# Fitting a nanobody to ribosomal protein uL23

How does a binder grip a surface where greasy side chains lie among charges and exposed backbone groups? It has to cover the nonpolar parts while giving a partner to any polar group it takes away from water. That is the problem posed by this site on large ribosomal subunit protein uL23 from Spirochaetia. The structures and all effects on binding described here are computed predictions, not measurements.

Target sequence: MDYNDVIIRPVLSEKSTELSESAKYVFRVSLKANKHMIKKAVKEIFNVTAERVNVLIVRGKQKRVRHQYGITPAWKKAIVTLKEGEKIDLFENQ

Starting nanobody: QVQLQESGGGLVQPGGSLRLSCAASGTGASFRYAGWYRQAPGKERELVASINSKGQTYYAESVEGRFTISRDNVKNTLYLQMNSLKPEDTAMYYCRDYITGSWGQGTQVTVSS

The two are predicted to dock like this:
Amino acid sequence: MDYNDVIIRPVLSEKSTELSESAKYVFRVSLKANKHMIKKAVKEIFNVTAERVNVLIVRGKQKRVRHQYGITPAWKKAIVTLKEGEKIDLFENQ
Amino acid sequence: QVQLQESGGGLVQPGGSLRLSCAASGTGASFRYAGWYRQAPGKERELVASINSKGQTYYAESVEGRFTISRDNVKNTLYLQMNSLKPEDTAMYYCRDYITGSWGQGTQVTVSS
């Protein structure tokens, strides 16, 4: 797999903001991505070193929109823990 | 909704230069973490250059020393200066904003005599 499509986008929420205080950052990644690919992509894109990467599959949930049922697509979540002293500025810097 | 639009592509002779621009329309794109990708016919899309919030840059080995990524935070525009162009640089070039996850539509760069 080409490393260029590994990291799809950050997951930005109140919970992920709290995690950033512990040098943990949450991303949506390709379903085909593994921990090695994610570590390399993090270095190439953000220029930081991941100390640990945890991956998990977030399964679809039943959702009702305008009297219709659907199941949201599954996606892969990566929680990236950076080496001490490194940060990714995802939330504020306007 | 954020839309990214590349410009500055075209036909150029080997050894020539081009400057690509990526303009954001709408709200949300900041180019705090941004990059340029390219895709040649029959090949996978590859990262060419990226820039982080501190201005630190990454370049693919094939373009190091020849290409320069930069941004203008006032104009909300991402740039790629491409010097010493070679035929193997021929590709569709795409910009990306990693905060929104958005891709541009692409601009064609063709290097041939």

Numbering runs sequentially along each chain, without an antibody numbering scheme. Residues belong to the binder unless marked as the target's, and each round builds on, and is compared with, the best design so far.

## Round 1: Y58N + I99L

Q: Y58 in CDR2 lies against target E44 and hydrogen-bonds to it, while I99 in CDR3 rests on target L90. What happens with asparagine and leucine in their places?

A: The design ranks about the same, and neither change is kept. N58 bonds to the backbone of target E44 and L99 still meets target L90, so both sites keep a contact. Elsewhere, R32 loses its hydrogen bond to the backbone of target L90.

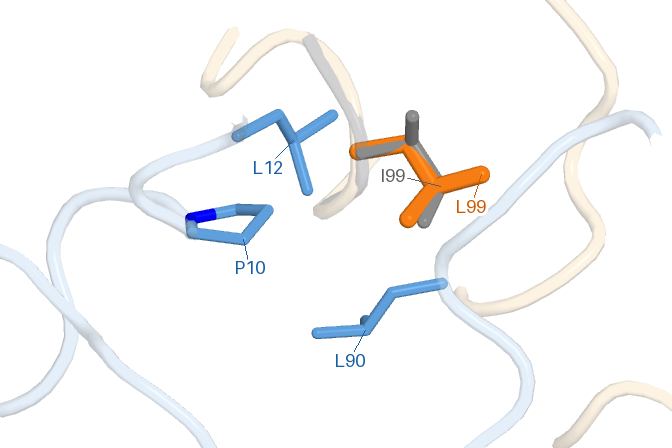
I99L near target P10, L12 and L90, with the old side chain gray, the new one orange and target residues blue. Here and below, any dashes link polar atoms that lie close in one sampled model; some don't hold up in repeat predictions, and the text doesn't count them.

## Round 2: S50E

Q: S50 in CDR2 hydrogen-bonds to the backbone of target E44. How does glutamate fare here?

A: It ranks lower and is dropped, with no reliable placement on the target. Glutamate probably fails to replace the hydroxyl's hydrogen bond, and it brings negative charge toward an acidic residue.

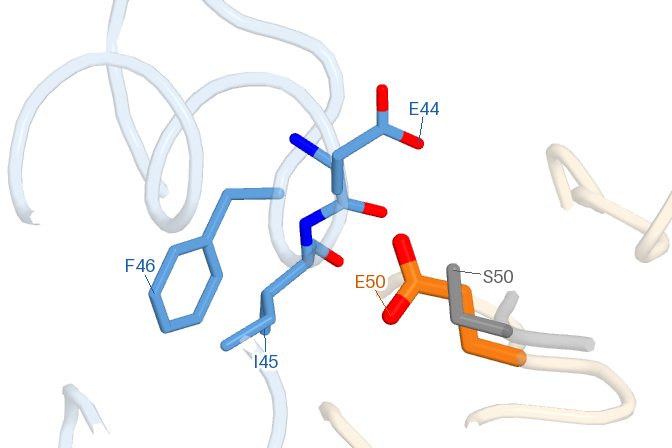
S50E beside target E44, I45 and F46.

## Round 3: R96N

Q: R96 in CDR3 hydrogen-bonds to the backbone of target I7 and I8 and leans on I8. What does asparagine do?

A: The variant ranks lower and is set aside. Its binding arrangement is uncertain, but a short, neutral amide may be unable to reach the backbone that the long, positive arginine holds.

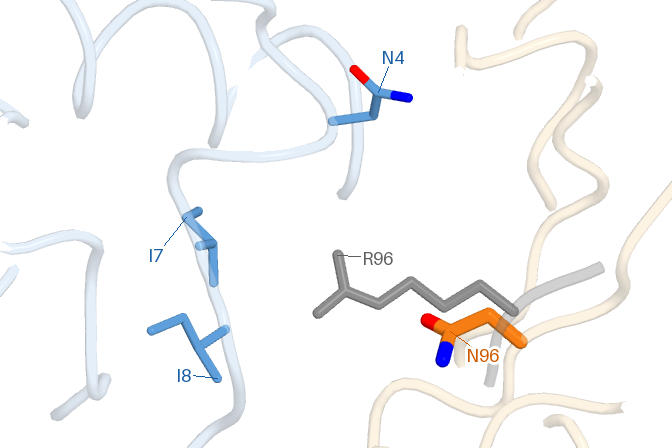
R96N with target N4, I7 and I8.

## Round 4: Y98F + I99L

Q: In CDR3, Y98 sits against target I45 and I99 against target L90. How do phenylalanine and leucine compare?

A: Together they rank higher, giving a new best design so far. F98 and L99 keep the same partners, and Q56 now nestles against target N47. Shedding a hydroxyl may suit this nonpolar patch, but neither change is tested alone, so the credit belongs to the pair.

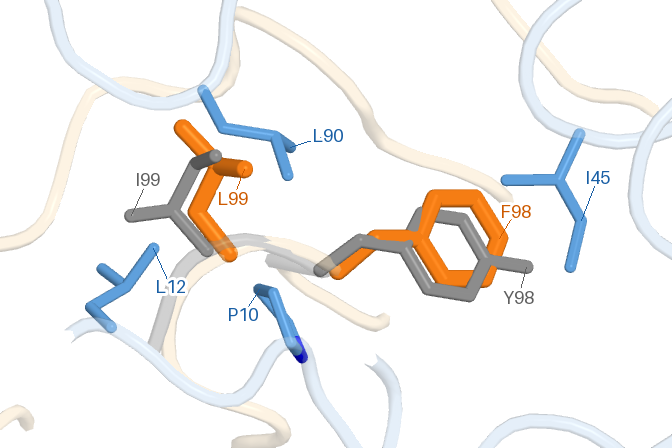
Y98F and I99L among target P10, L12, I45 and L90.

## Round 5: Y58H + T100Y

Q: Y58 covers and bonds to target E44, while T100 in CDR3 only grazes target R9. What follows from histidine at 58 and tyrosine at 100?

A: This pair ranks far lower and is discarded. No dependable complex emerges. Histidine's shorter reach or the added bulk at 100 could be responsible.

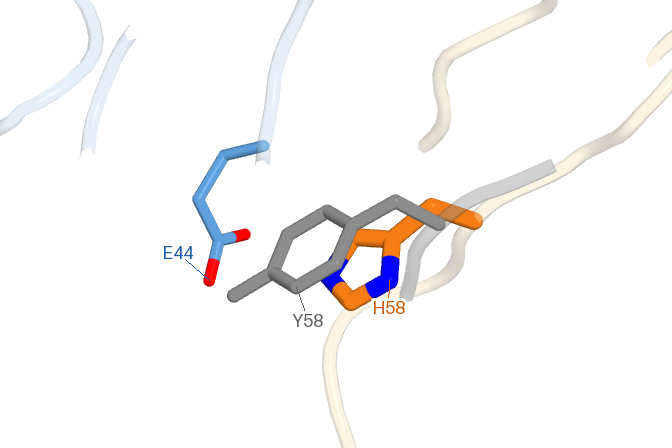
Y58H next to target E44.

## Round 6: T100D + G101Q

Q: T100 brushes target R9, and its CDR3 neighbor G101 brushes target I8 and R9. Where do aspartate and glutamine leave the design?

A: They leave it ranked far lower, and both are dropped. Aspartate could in principle pair with target R9, but the prediction settles on no clear arrangement. Replacing glycine may crowd or stiffen the loop, though the two effects cannot be separated.

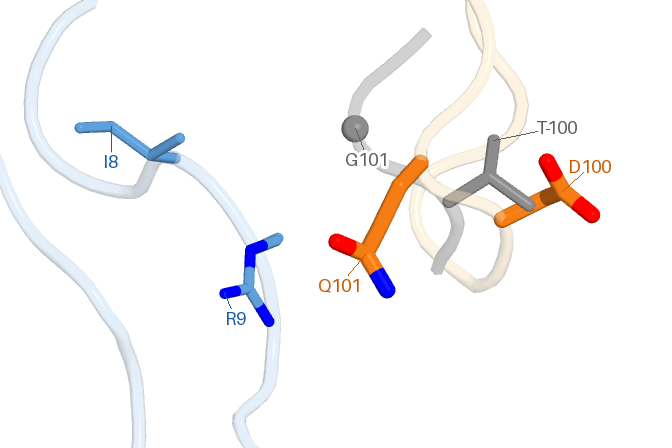
T100D and G101Q near target I8 and R9.

## Round 7: S50A

Q: S50 offers a hydrogen bond to the backbone of target E44. What is the effect of alanine?

A: The design ranks far lower, so serine stays. The binder's position becomes uncertain. Since alanine is essentially serine without its hydroxyl, the lost hydrogen bond is the likely cause.

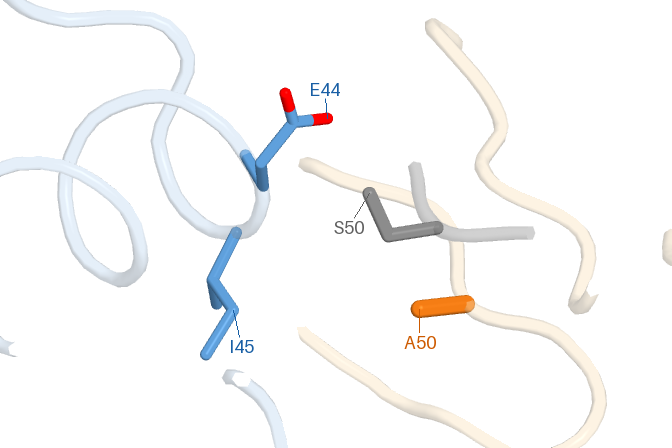
S50A beside target E44 and I45.

## Round 8: L99V

Q: L99 makes a nonpolar contact with target L90. How does valine perform?

A: Valine ranks far lower and is not kept. With no trustworthy pose, the reason is an inference: it is a carbon smaller than leucine or isoleucine and may fall short of target L90.

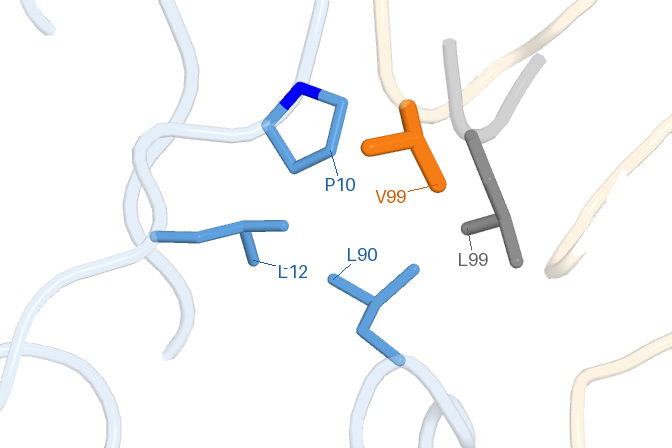
L99V facing target P10, L12 and L90.

## Round 9: F98K + G101R

Q: F98 rests on target I45, and G101 lightly meets target I8 and R9. What comes of lysine and arginine at these positions?

A: The result ranks far lower and is discarded, lacking a convincing fit. Lysine would put a charge on a greasy patch, and arginine would add bulk and like charge near target R9. Either could hurt.

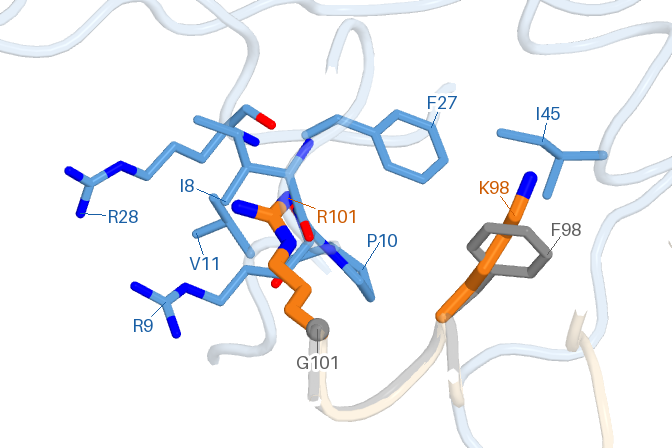
F98K + G101R laid onto the earlier design's pose, with target residues including I8, R9 and I45.

## Round 10: Y33I + N52Y

Q: Y33 in CDR1 lies against target F46, I88 and D89 and bonds to the backbone of D89. N52 in CDR2 bonds to the backbone of target F46. How do isoleucine at 33 and tyrosine at 52 fare?

A: They rank far lower and are left behind. The complex is poorly defined. Isoleucine has no polar group and tyrosine is much larger than asparagine, so either backbone hydrogen bond may have been lost.

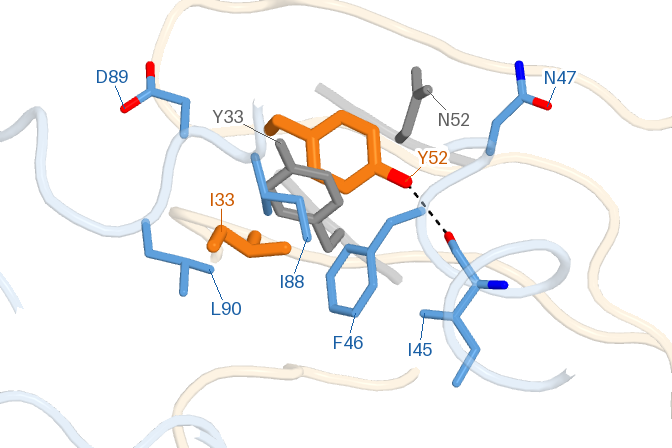
Y33I and N52Y around target F46, N47, I88 and D89.

## Round 11: Y58D + T100S

Q: Y58 engages target E44, and T100 skims target R9. What happens with aspartate and serine?

A: The pair ranks far lower, and neither is retained. No clear binding mode is predicted. Repulsion between D58 and target E44 is plausible, although a cost from S100 cannot be excluded.

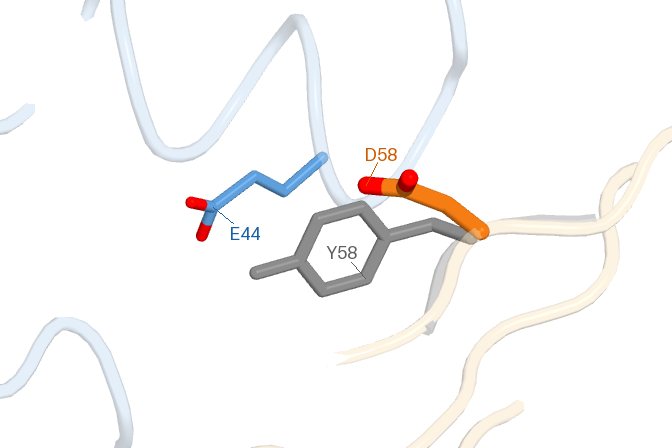
Y58D laid onto the earlier design's pose, next to target E44.

## Round 12: F98W

Q: The ring of F98 contacts target I45. How does tryptophan compare?

A: It ranks far lower, so phenylalanine remains. The binder finds no reliable seat, perhaps because a space that accepts the single ring of tyrosine or phenylalanine is too tight for fused rings.

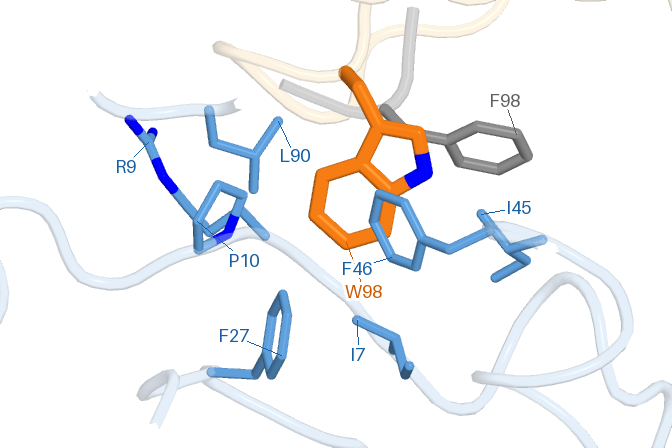
F98W among target residues including P10, F27, I45 and F46.

## Round 13: Y58N

Q: Y58 still lies along target E44 and hydrogen-bonds to it. What does asparagine do as the only change?

A: Here it ranks far lower and is dropped, with the pose unresolved. Losing the ring's contact may matter, yet N58 was tolerated in round 1, in a design differing only by having Y98. The contacts do not explain the difference, which cautions against assuming that a change behaves alike in every background.

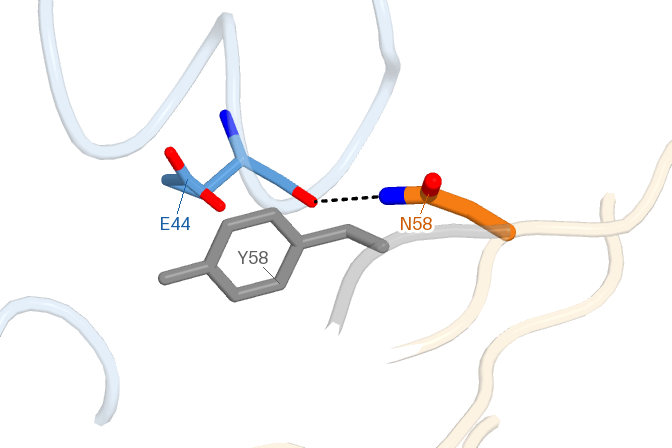
Y58N beside target E44.

## Round 14: R96K

Q: R96 touches target I8 and bonds to the backbone of target I7 and I8. What is the effect of lysine?

A: Lysine ranks higher, and this becomes the best design so far. K96 gives up the nonpolar contact with target I8 but keeps the backbone bonds and adds a salt bridge to target D5. Framework residue Y37 also gains a hydrogen bond to that aspartate. Lysine's compact charged tip probably serves the backbone and the acid at once, on a chain longer than asparagine's.

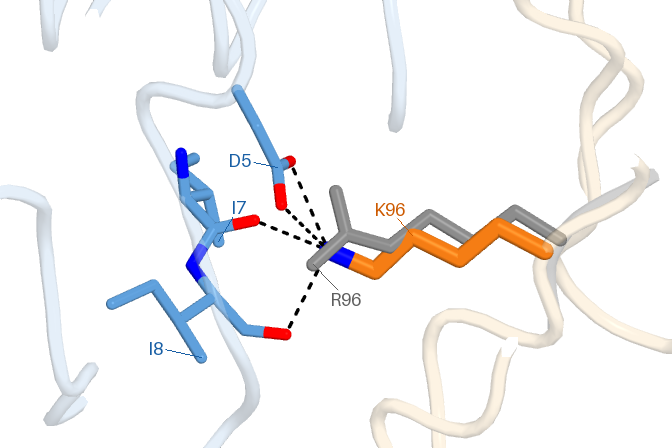
R96K with target D5, I7 and I8.

## Round 15: S50H + K54Y

Q: S50 bonds to the backbone of target E44, while K54, also in CDR2, has no lasting contact with the target. How do histidine at 50 and tyrosine at 54 fare?

A: The variant ranks far lower and is not carried forward. Its placement is uncertain. Disturbing the serine's hydrogen bond would fit rounds 2 and 7, but Y54 may contribute too.

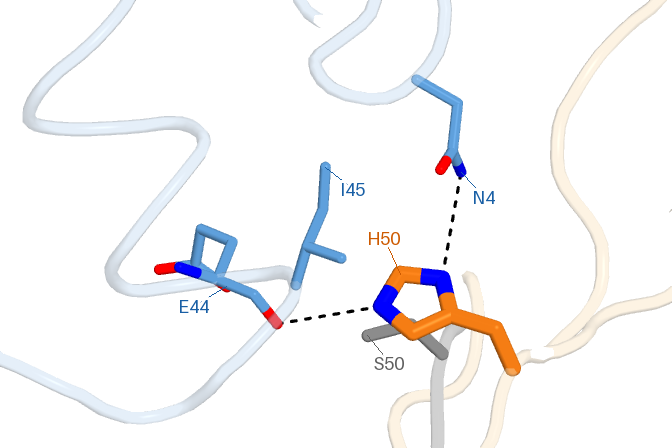
S50H near target N4, E44 and I45.

## Round 16: R32H

Q: R32 in CDR1 formed a salt bridge with target D89 in the starting design but has no stable contact at this stage. What follows from histidine?

A: The design ranks far lower, and arginine stays. No firm pose is found, and the current contacts do not account for the drop. A positive charge near target D89 may help even without a steady bridge.

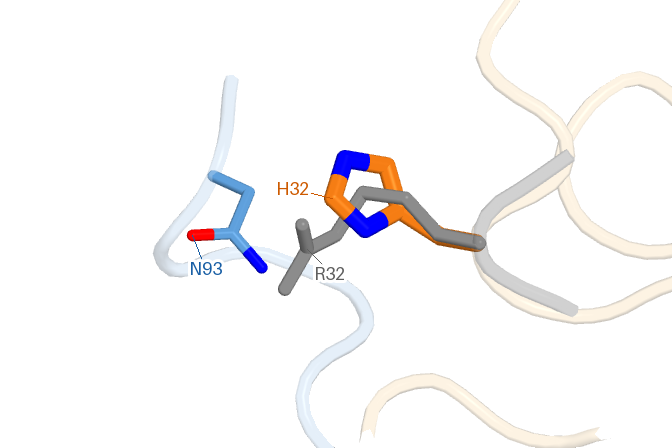
R32H laid onto the earlier design's pose, with target N93.

## Round 17: S53P

Q: S53 in CDR2 makes only glancing contact with target D89. What does proline do?

A: The ranking is essentially unchanged, and proline is not adopted. P53 has no persistent target contact, and Y37 loses its hydrogen bond to target D5. Neither interaction seems decisive.

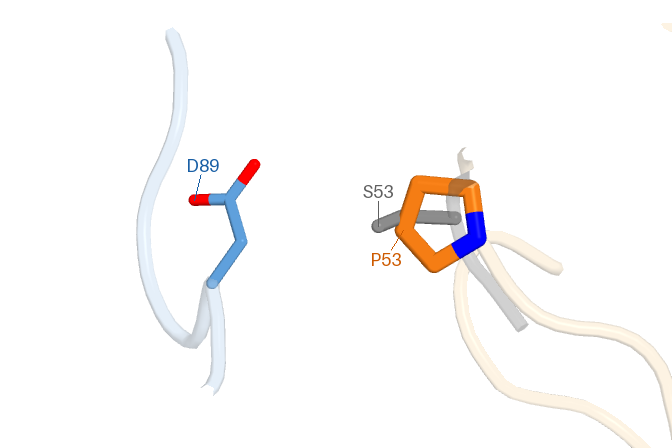
S53P near target D89.

## Round 18: Y33H

Q: Y33 lies against target F46, I88 and D89 and bonds to the backbone of D89. How does histidine compare?

A: Histidine ranks higher and is kept. H33 still meets target F46 and bonds to the backbone of target D89, but no longer presses against target I88 or D89. The smaller polar ring may make that bond with less crowding, though the contacts alone do not explain the gain.

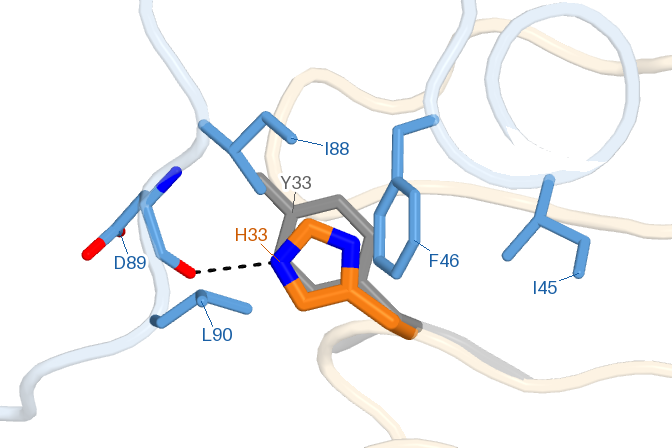
Y33H among target I45, F46, I88, D89 and L90.

## The resulting design: Y33H + R96K + Y98F + I99L

The best design overall ranks far higher than the start, and its predicted interface is moderately confident.

Final sequence: QVQLQESGGGLVQPGGSLRLSCAASGTGASFRHAGWYRQAPGKERELVASINSKGQTYYAESVEGRFTISRDNVKNTLYLQMNSLKPEDTAMYYCKDFLTGSWGQGTQVTVSS

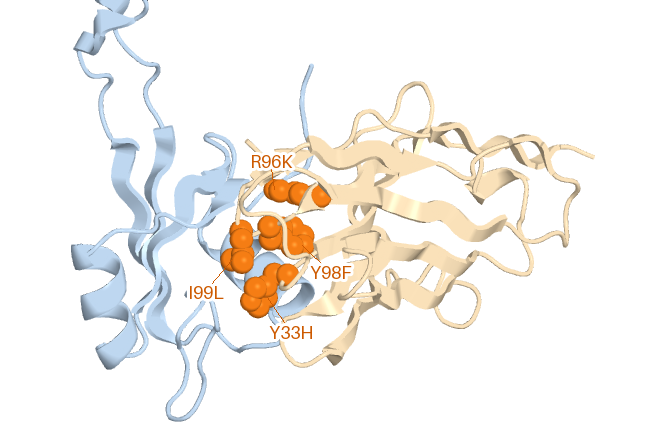
The whole final complex, with the target pale blue, the binder pale orange and side chains that differ from the start as orange spheres.

## What this target wants from a binder

The predictions favor closely sized nonpolar side chains in CDR3: F98 against target I45 and L99 against target L90. Beside them, they favor lysine at 96, whose charge reaches target D5 and the backbone of target I7 and I8. Framework residue W103 also rests against target D5 in the final model.

Much of the remaining modelled grip comes from hydrogen bonds to the target's backbone. These call for a small hydroxyl at 50 for target E44 and a compact polar ring at 33 for target D89, with N52 bonding to target F46. Y58 covers target E44, Q56 engages target N47, and R32 again forms a salt bridge with target D89 in the final design.

The predictions argue against replacing S50, enlarging 98 to tryptophan, shrinking 99 to valine, shortening 96 to asparagine or swapping R32 for histidine. Tyrosine is the safest choice seen at 58. Acidic residues near target E44 look unfavorable, and changes at 100 and 101 deserve caution, although those were tried only in pairs. Overall, the favored changes are modest ones that refine size and chemistry while preserving the backbone hydrogen bonds.